Mutating an antibody Fv against the nitrogen regulatory protein P-II

An aspartate on a helix of bacterial nitrogen regulatory protein P-II, our target, sits against the backbone of an antibody's heavy-chain CDR3 loop. Every structure and binding outcome here comes from computation, and none has been measured.

The target sequence: MYLLIAVINNEQVLEDLVTGWIDMGITEATVAETTDLLQLISNNIPIFAGFRTMTTGGSTHNKTIFTAVEDKELLEKATGFIQSLFRQTGKPSQGFYFVVPLVDKGALGLEAL

The starting Fv, heavy and light chains: VH: EVQLLESGGGLVQPGGSLRLSCAASGFTISDNSMSWVRQAPGKGLEWVSAISLFGGRTYYADSVKGRFTISRDNSKNTLYLQMNSLRAEDTAVYYCAKGFFALGYWGQGTLVTVSS VL: DIQMTQSPSSLSASVGDRVTITCRASQSVNGFLNWYQQKPGKAPKLLIYAASFLQSGVPSRFSGSGSGTDFTLTISSLQPEDFATYYCQQSFSRSKYTFGQGTKVEIK

Co-folded model of the target and the binder:
Amino acid sequence: MYLLIAVINNEQVLEDLVTGWIDMGITEATVAETTDLLQLISNNIPIFAGFRTMTTGGSTHNKTIFTAVEDKELLEKATGFIQSLFRQTGKPSQGFYFVVPLVDKGALGLEAL
Amino acid sequence: EVQLLESGGGLVQPGGSLRLSCAASGFTISDNSMSWVRQAPGKGLEWVSAISLFGGRTYYADSVKGRFTISRDNSKNTLYLQMNSLRAEDTAVYYCAKGFFALGYWGQGTLVTVSS
Amino acid sequence: DIQMTQSPSSLSASVGDRVTITCRASQSVNGFLNWYQQKPGKAPKLLIYAASFLQSGVPSRFSGSGSGTDFTLTISSLQPEDFATYYCQQSFSRSKYTFGQGTKVEIK
């Protein structure tokens, strides 16, 4: 099992990513609103707010999506799709991803017995 | 297992209307993007329409835009294609498919014949 | 619209042959290309998505390659069940997907 973590700065890329992952059977994912370190500094020091607008197009947050992937074949499909999406944008520095070995996972809540 | 079952095909006169249904099982239709693809007898595949997961956005081929409407009823787990102002060139087998960027699962198709 | 042109339109081959089918897009589809197999009277079946990724349950004798405008489907050793029509399809233009015209693979 693997934990795939993708940090996405573009809302359209995020929507496309979720759509494609669902198409390939990745249906259990969690999205969090996140802020990188430099954005956090820019948000809290008014003199730097103009730099954020020039560098990020006015975006104050990015999104981080987490999904557990059962096997390496599905992981390669999932990460390959991410790479194809970023290639489609034609722009650098649109995000990044990590892959971490996952020891265990569990569902929390009432299961059908 | 994912299953898709189209229905509602038949013979209709030019200018007529027909509604196709696609009953889904093995997955929740509201959690997925869905597509319609058609194939005229002896011809290749033509993408017709899609409904996206996000915001219920709908997409149409130019050949059907303004005449066809894709929709879904989540309580019945069913996808629809409302076809109005039908023309002879709309004669085809219509498939529903699960997906948007890749159509991983397909129904068996339903035949629509537009003829006088 | 992005036009997809397959070559050849048809071919005859024997079991065990290596078969190559090409697909050319009228503009870059940046790896957003799928391959489908269709047998007579049956629905299409997804073989390959995103140019090179094999759909679950598809035999490893099928492979896809290419990027940009030029794509290839390869069957390394043709089997009796592989006689069918093959379609490429671009999924780059989110609102207007297009298929190639098909390539019929027939027994020699």

Numbering runs sequentially along each chain. The aspartate is target D23, which hydrogen-bonds to the backbone of heavy-chain F100, F101 and A102. The heavy chain covers target E15 to D23, while the light chain lies mainly along a second helix, from K77 to Q88. Each variant is built on, and compared with, the best design so far, the template.

We begin with heavy-chain F to K at position 100 and F to R at 101. Both rings rest on target T19, and the second also on D16 and F81. These changes greatly decrease predicted affinity. No reliable pose emerges, probably because flexible, charged chains replace the rings poorly, even with acidic target residues nearby.

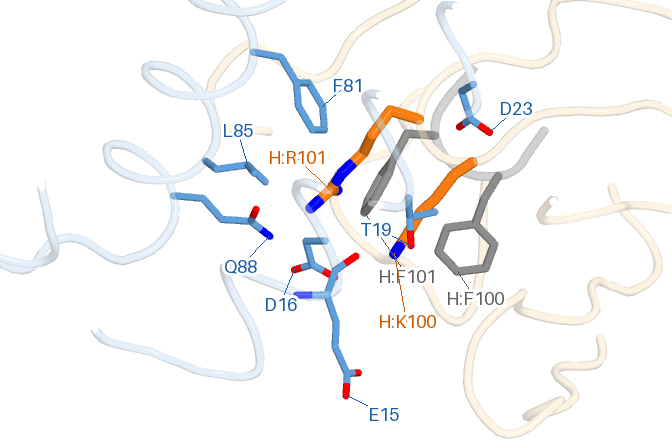
Heavy-chain F100K and F101R laid onto the template's pose near target D16, T19, D23 and F81, with old side chains gray, new ones orange and the target blue. In every panel, a dashed line is a polar contact in that particular model; the text counts only contacts that most of the models share.

Next come heavy-chain A to M at position 102, where alanine offers only its backbone to target D23, and light-chain Y to Q at 97, which has no lasting contact. The bottom line is improved predicted binding, and this becomes the template. Methionine keeps the hydrogen bond and lies against target D23, M24 and F81, while heavy-chain L53 picks up target I22. The glutamine stays out of contact, so filling a hydrophobic gap is the likelier cause, though it is not isolated.

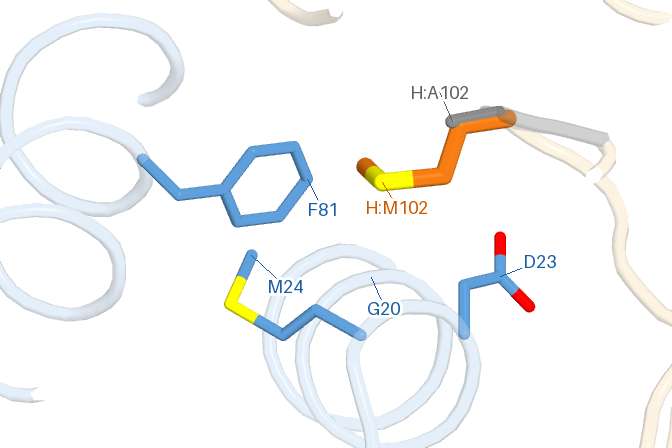
Heavy-chain A102M with target G20, D23, M24 and F81.

Light-chain N to D at position 30 changes a residue that only grazes target Q88. In this variant the modelled bond with the target is stronger, and the mutation is kept. Aspartate hydrogen-bonds to target S84 and forms a salt bridge with R87, and the light-chain F92 backbone now bonds to Q88. As the side chain hardly changes size, the charge is the likely benefit.

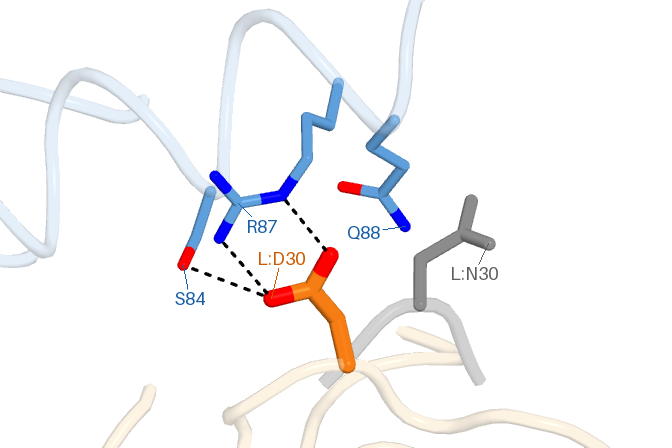
Light-chain N30D with target S84, R87 and Q88.

The next variant combines heavy-chain N to S at position 32, heavy-chain F to N at 100 and light-chain Y to S at 49. The asparagine brushes target I22, the phenylalanine covers T19, and the tyrosine lies on M24 and K77. Modelling suggests much poorer binding. Hydrogen bonds to target D23 and K77 survive, but the packing of both rings is gone, as are light-chain bonds to S84 and Q88. Lost aromatic surface is a plausible cause, though we cannot apportion it.

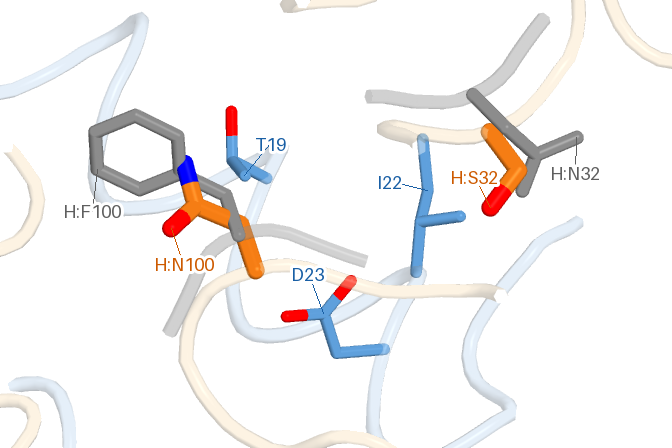
Heavy-chain F100N and N32S with target T19, I22 and D23.

Now take heavy-chain F to V at position 54, heavy-chain F to M at 101 and light-chain D to A at 30. These residues meet, respectively, target E15 and V18; D16, T19 and F81; and S84 and R87. Binding-wise, the variant is predicted to be impaired. Valine holds its contacts and adds T19, but methionine misses F81 and alanine gives up the hydrogen bond and salt bridge. Light-chain F32 also slips off F81 and S84. The losses along this helix probably outweigh scattered gains.

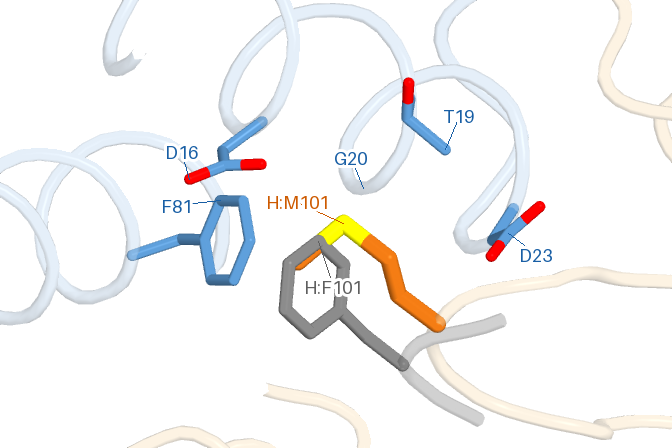
Heavy-chain F101M with target D16, T19, D23 and F81.

Heavy-chain L to V at position 53, against target I22, comes with light-chain G to T at 31, barely reaching S84, and light-chain F to Y at 92, on Q88. Together they increase predicted affinity, and all are carried forward. Valine and tyrosine keep their predecessors' contacts, and threonine hydrogen-bonds to target S84. That bond is the obvious explanation, although the other mutations may contribute.

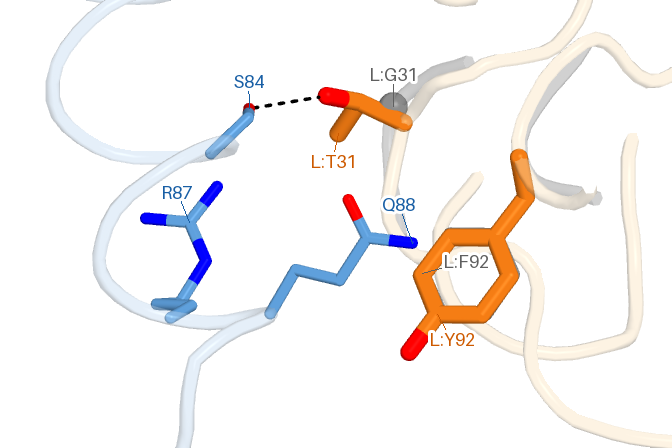
Light-chain F92Y and G31T with target S84, R87 and Q88.

Heavy-chain F to M at position 101 returns, with light-chain F to I at 32. Both rings touch target F81, and the light-chain one also covers S84 and L85. The computed result is far poorer binding. Methionine keeps the old contacts this time, but isoleucine only skims L85, and light-chain hydrogen bonds to K77 and Q88 disappear. The light-chain ring may be what seats that chain on the helix, though the methionine could share the blame.

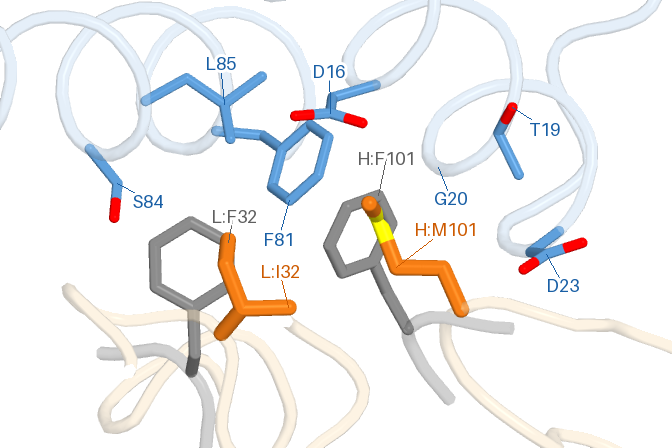
Heavy-chain F101M and light-chain F32I with target T19, F81, S84 and L85.

Heavy-chain S to V at position 52, just within reach of target T19, is paired with light-chain F to Y at 53, on K77. The modelled bond is about as strong as the template's, which stays. Valine makes no steady contact, while tyrosine adds a hydrogen bond to the target E76 backbone, perhaps too exposed to water to pay.

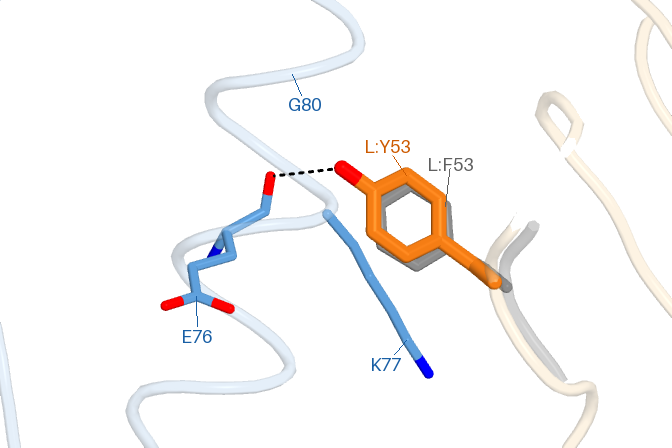
Light-chain F53Y with target E76, K77 and G80.

In the heavy chain we next have D to S at position 31, at the fringe of target I22, and M to F at 102, against D23 and M24. The prediction suggests essentially unchanged binding, and neither is kept. The ring extends to target G20 and F81 and its backbone bonds to D23, while serine stays peripheral. The contacts do not explain why this brings no gain.

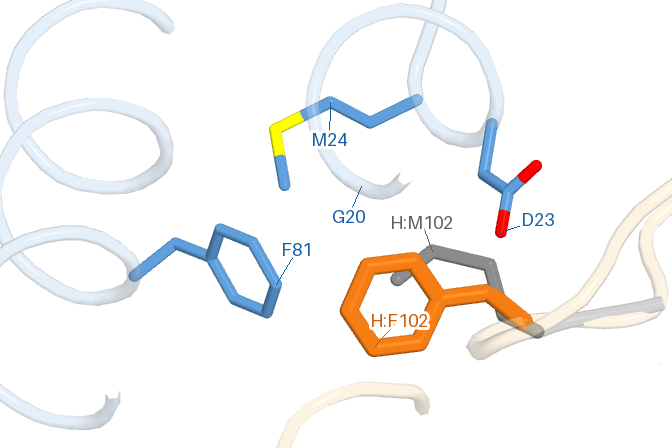
Heavy-chain M102F with target G20, D23, M24 and F81.

Another variant has heavy-chain N to R at position 32, heavy-chain G to V at 99 and light-chain Y to P at 92. The first two residues graze target I22 and D23, and the tyrosine holds Q88 by packing and a backbone hydrogen bond. Predicted binding is severely impaired, with no trustworthy pose. Added bulk could crowd the heavy-chain loops, and proline restricts the light-chain backbone; any of these might be responsible.

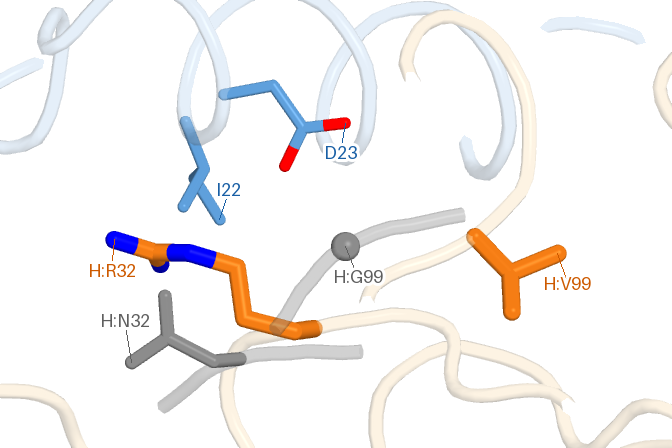
Heavy-chain N32R and G99V with target I22 and D23.

Heavy-chain F to L at position 54, on target E15 and V18, joins heavy-chain G to R at 55, out of contact, and light-chain F to Y at 53, on K77. These changes do not appreciably alter predicted affinity, so the template stands. Leucine and tyrosine preserve the packing, and arginine forms a salt bridge with target E15. That glutamate pairs with heavy-chain R57 from the start, so another partner may add little.

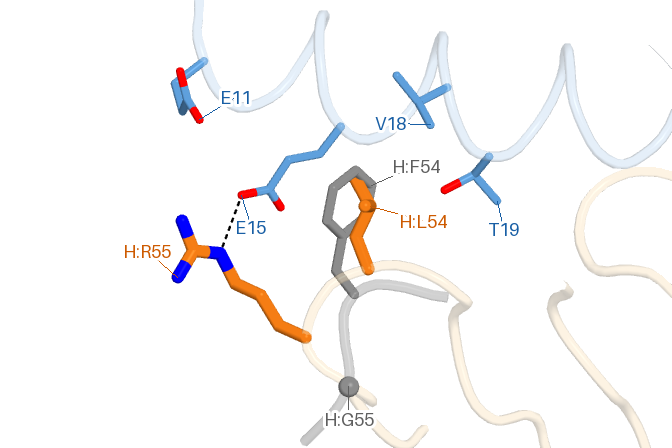
Heavy-chain F54L and G55R with target E15, V18 and T19.

Light-chain L to A at position 54 trims a residue whose backbone hydrogen-bonds to target K77. The net prediction is binding about unaffected, and leucine stays. Alanine barely meets K77, so both the bond and the larger side chain seem dispensable.

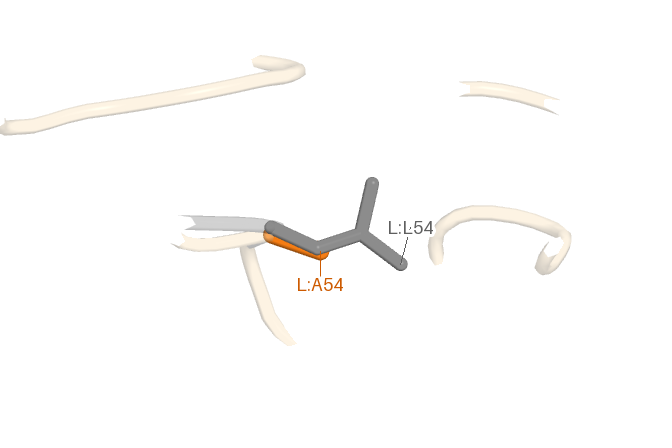
Light-chain L54A, with no target residue close enough to draw.

Back in the heavy chain, G to K at position 99, beside target D23, accompanies F to Y at 101, on D16, T19 and F81. The modelled bond is far weaker than the template's, and no dependable pose is found. As with valine, there may be no room for a side chain at 99, but burying the tyrosine hydroxyl could also be costly.

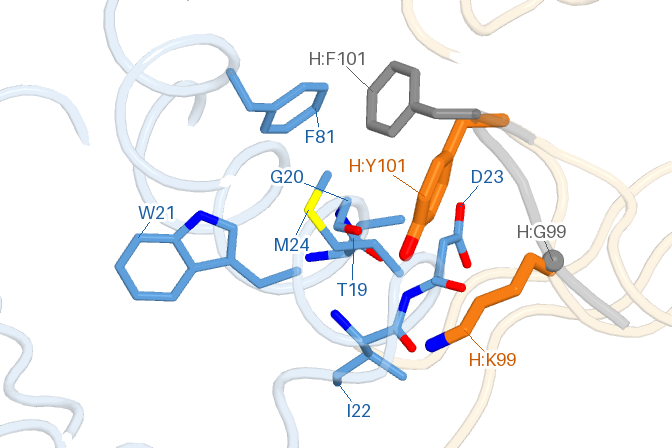
Heavy-chain F101Y and G99K laid onto the template's pose near target T19, D23 and F81.

Light-chain D to R at position 30 reverses the charge on the partner of target S84 and R87. Modelling points to poorer binding. Arginine settles on target Q88 instead, and neighbouring light-chain hydrogen bonds to S84 and Q88 are lost. Like the asparagine and alanine results, this suggests that an acid facing R87 steadies the whole polar patch.

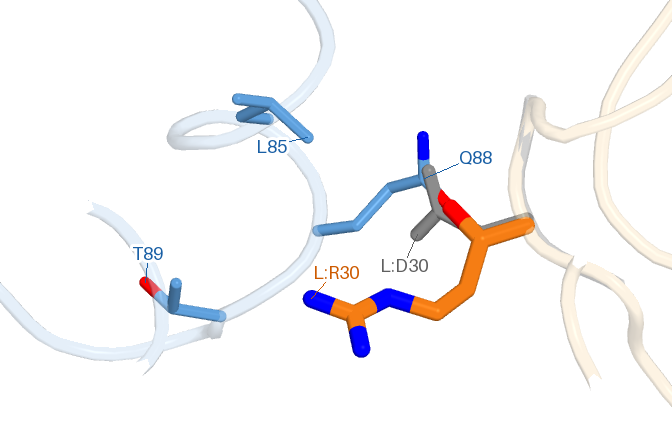
Light-chain D30R, with the template laid onto the new pose, near target L85, Q88 and T89.

Heavy-chain F to V at position 54 and M to F at 102 now join light-chain Y to G at 49. The phenylalanine touches target E15 and V18, the methionine D23 and M24, and the framework tyrosine M24 and K77. Binding-wise, the variant is predicted to be improved, and it becomes the template. Valine keeps its contacts, glycine has none, and light-chain L54 loses its bond to K77. The new ring, however, spans target D23, M24, K77 and F81. Since it gave no gain with the tyrosine present, it may be using the vacated space, although the valine could also help.

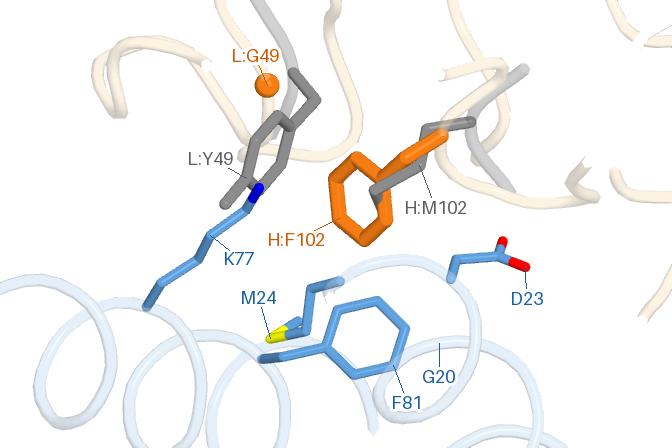
Heavy-chain M102F and light-chain Y49G with target D23, M24, K77 and F81.

Heavy-chain F to I at position 100 and F to L at 102 come with light-chain F to K at 53. These rings cover, respectively, target T19; the patch from D23 and M24 to K77 and F81; and E76 and K77. The changes sharply decrease predicted affinity. Isoleucine retains T19 and lysine gains a salt bridge with E76, but leucine packs only against M24. An underfilled space at 102 is a likely cause, though the other lost rings may matter too.

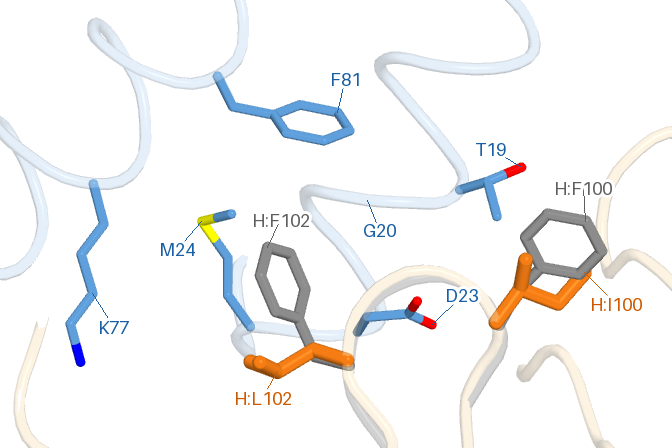
Heavy-chain F102L and F100I with target T19, D23, M24, K77 and F81.

The best design, predicted to bind far better than the start and with a confidently modelled interface, carries heavy-chain L53V, F54V and A102F, and light-chain N30D, G31T, Y49G, F92Y and Y97Q.

Its sequence: VH: EVQLLESGGGLVQPGGSLRLSCAASGFTISDNSMSWVRQAPGKGLEWVSAISVVGGRTYYADSVKGRFTISRDNSKNTLYLQMNSLRAEDTAVYYCAKGFFFLGYWGQGTLVTVSS VL: DIQMTQSPSSLSASVGDRVTITCRASQSVDTFLNWYQQKPGKAPKLLIGAASFLQSGVPSRFSGSGSGTDFTLTISSLQPEDFATYYCQQSYSRSKQTFGQGTKVEIK

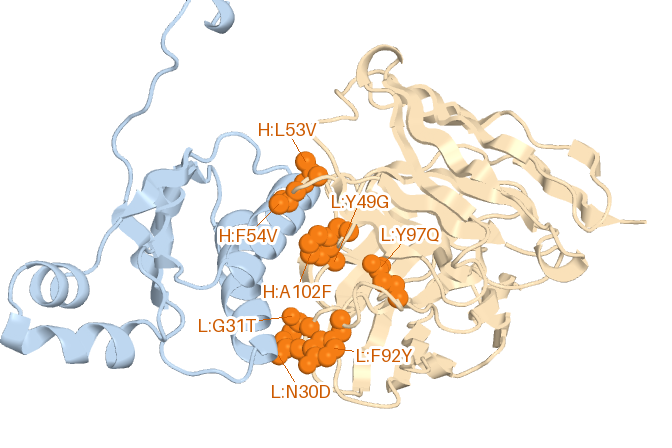
The final complex, target pale blue and binder pale orange, with side chains that differ from the start as orange spheres.

For this target, the predictions favor a heavy-chain backbone at 100 to 102 that bonds to D23, with phenylalanines covering T19, M24 and F81. The ring at 102 does best in a design with glycine at light-chain 49. On the light chain they favor a ring at 32 over target F81 and L85, an acid at 30 facing R87, and a small hydrogen-bonding side chain at 31 for S84. Modest hydrophobic residues suffice at heavy-chain 53 and 54, while heavy-chain R57 and light-chain R94 pair with target E15 and D16.

The predictions disfavor a positive charge at light-chain 30, and extra polar contacts at the rim bring no evident gain. Replacing the rings at heavy-chain 100 and 101 or light-chain 32, or enlarging heavy-chain G99, also looks best avoided, though those mutations only appear in combinations.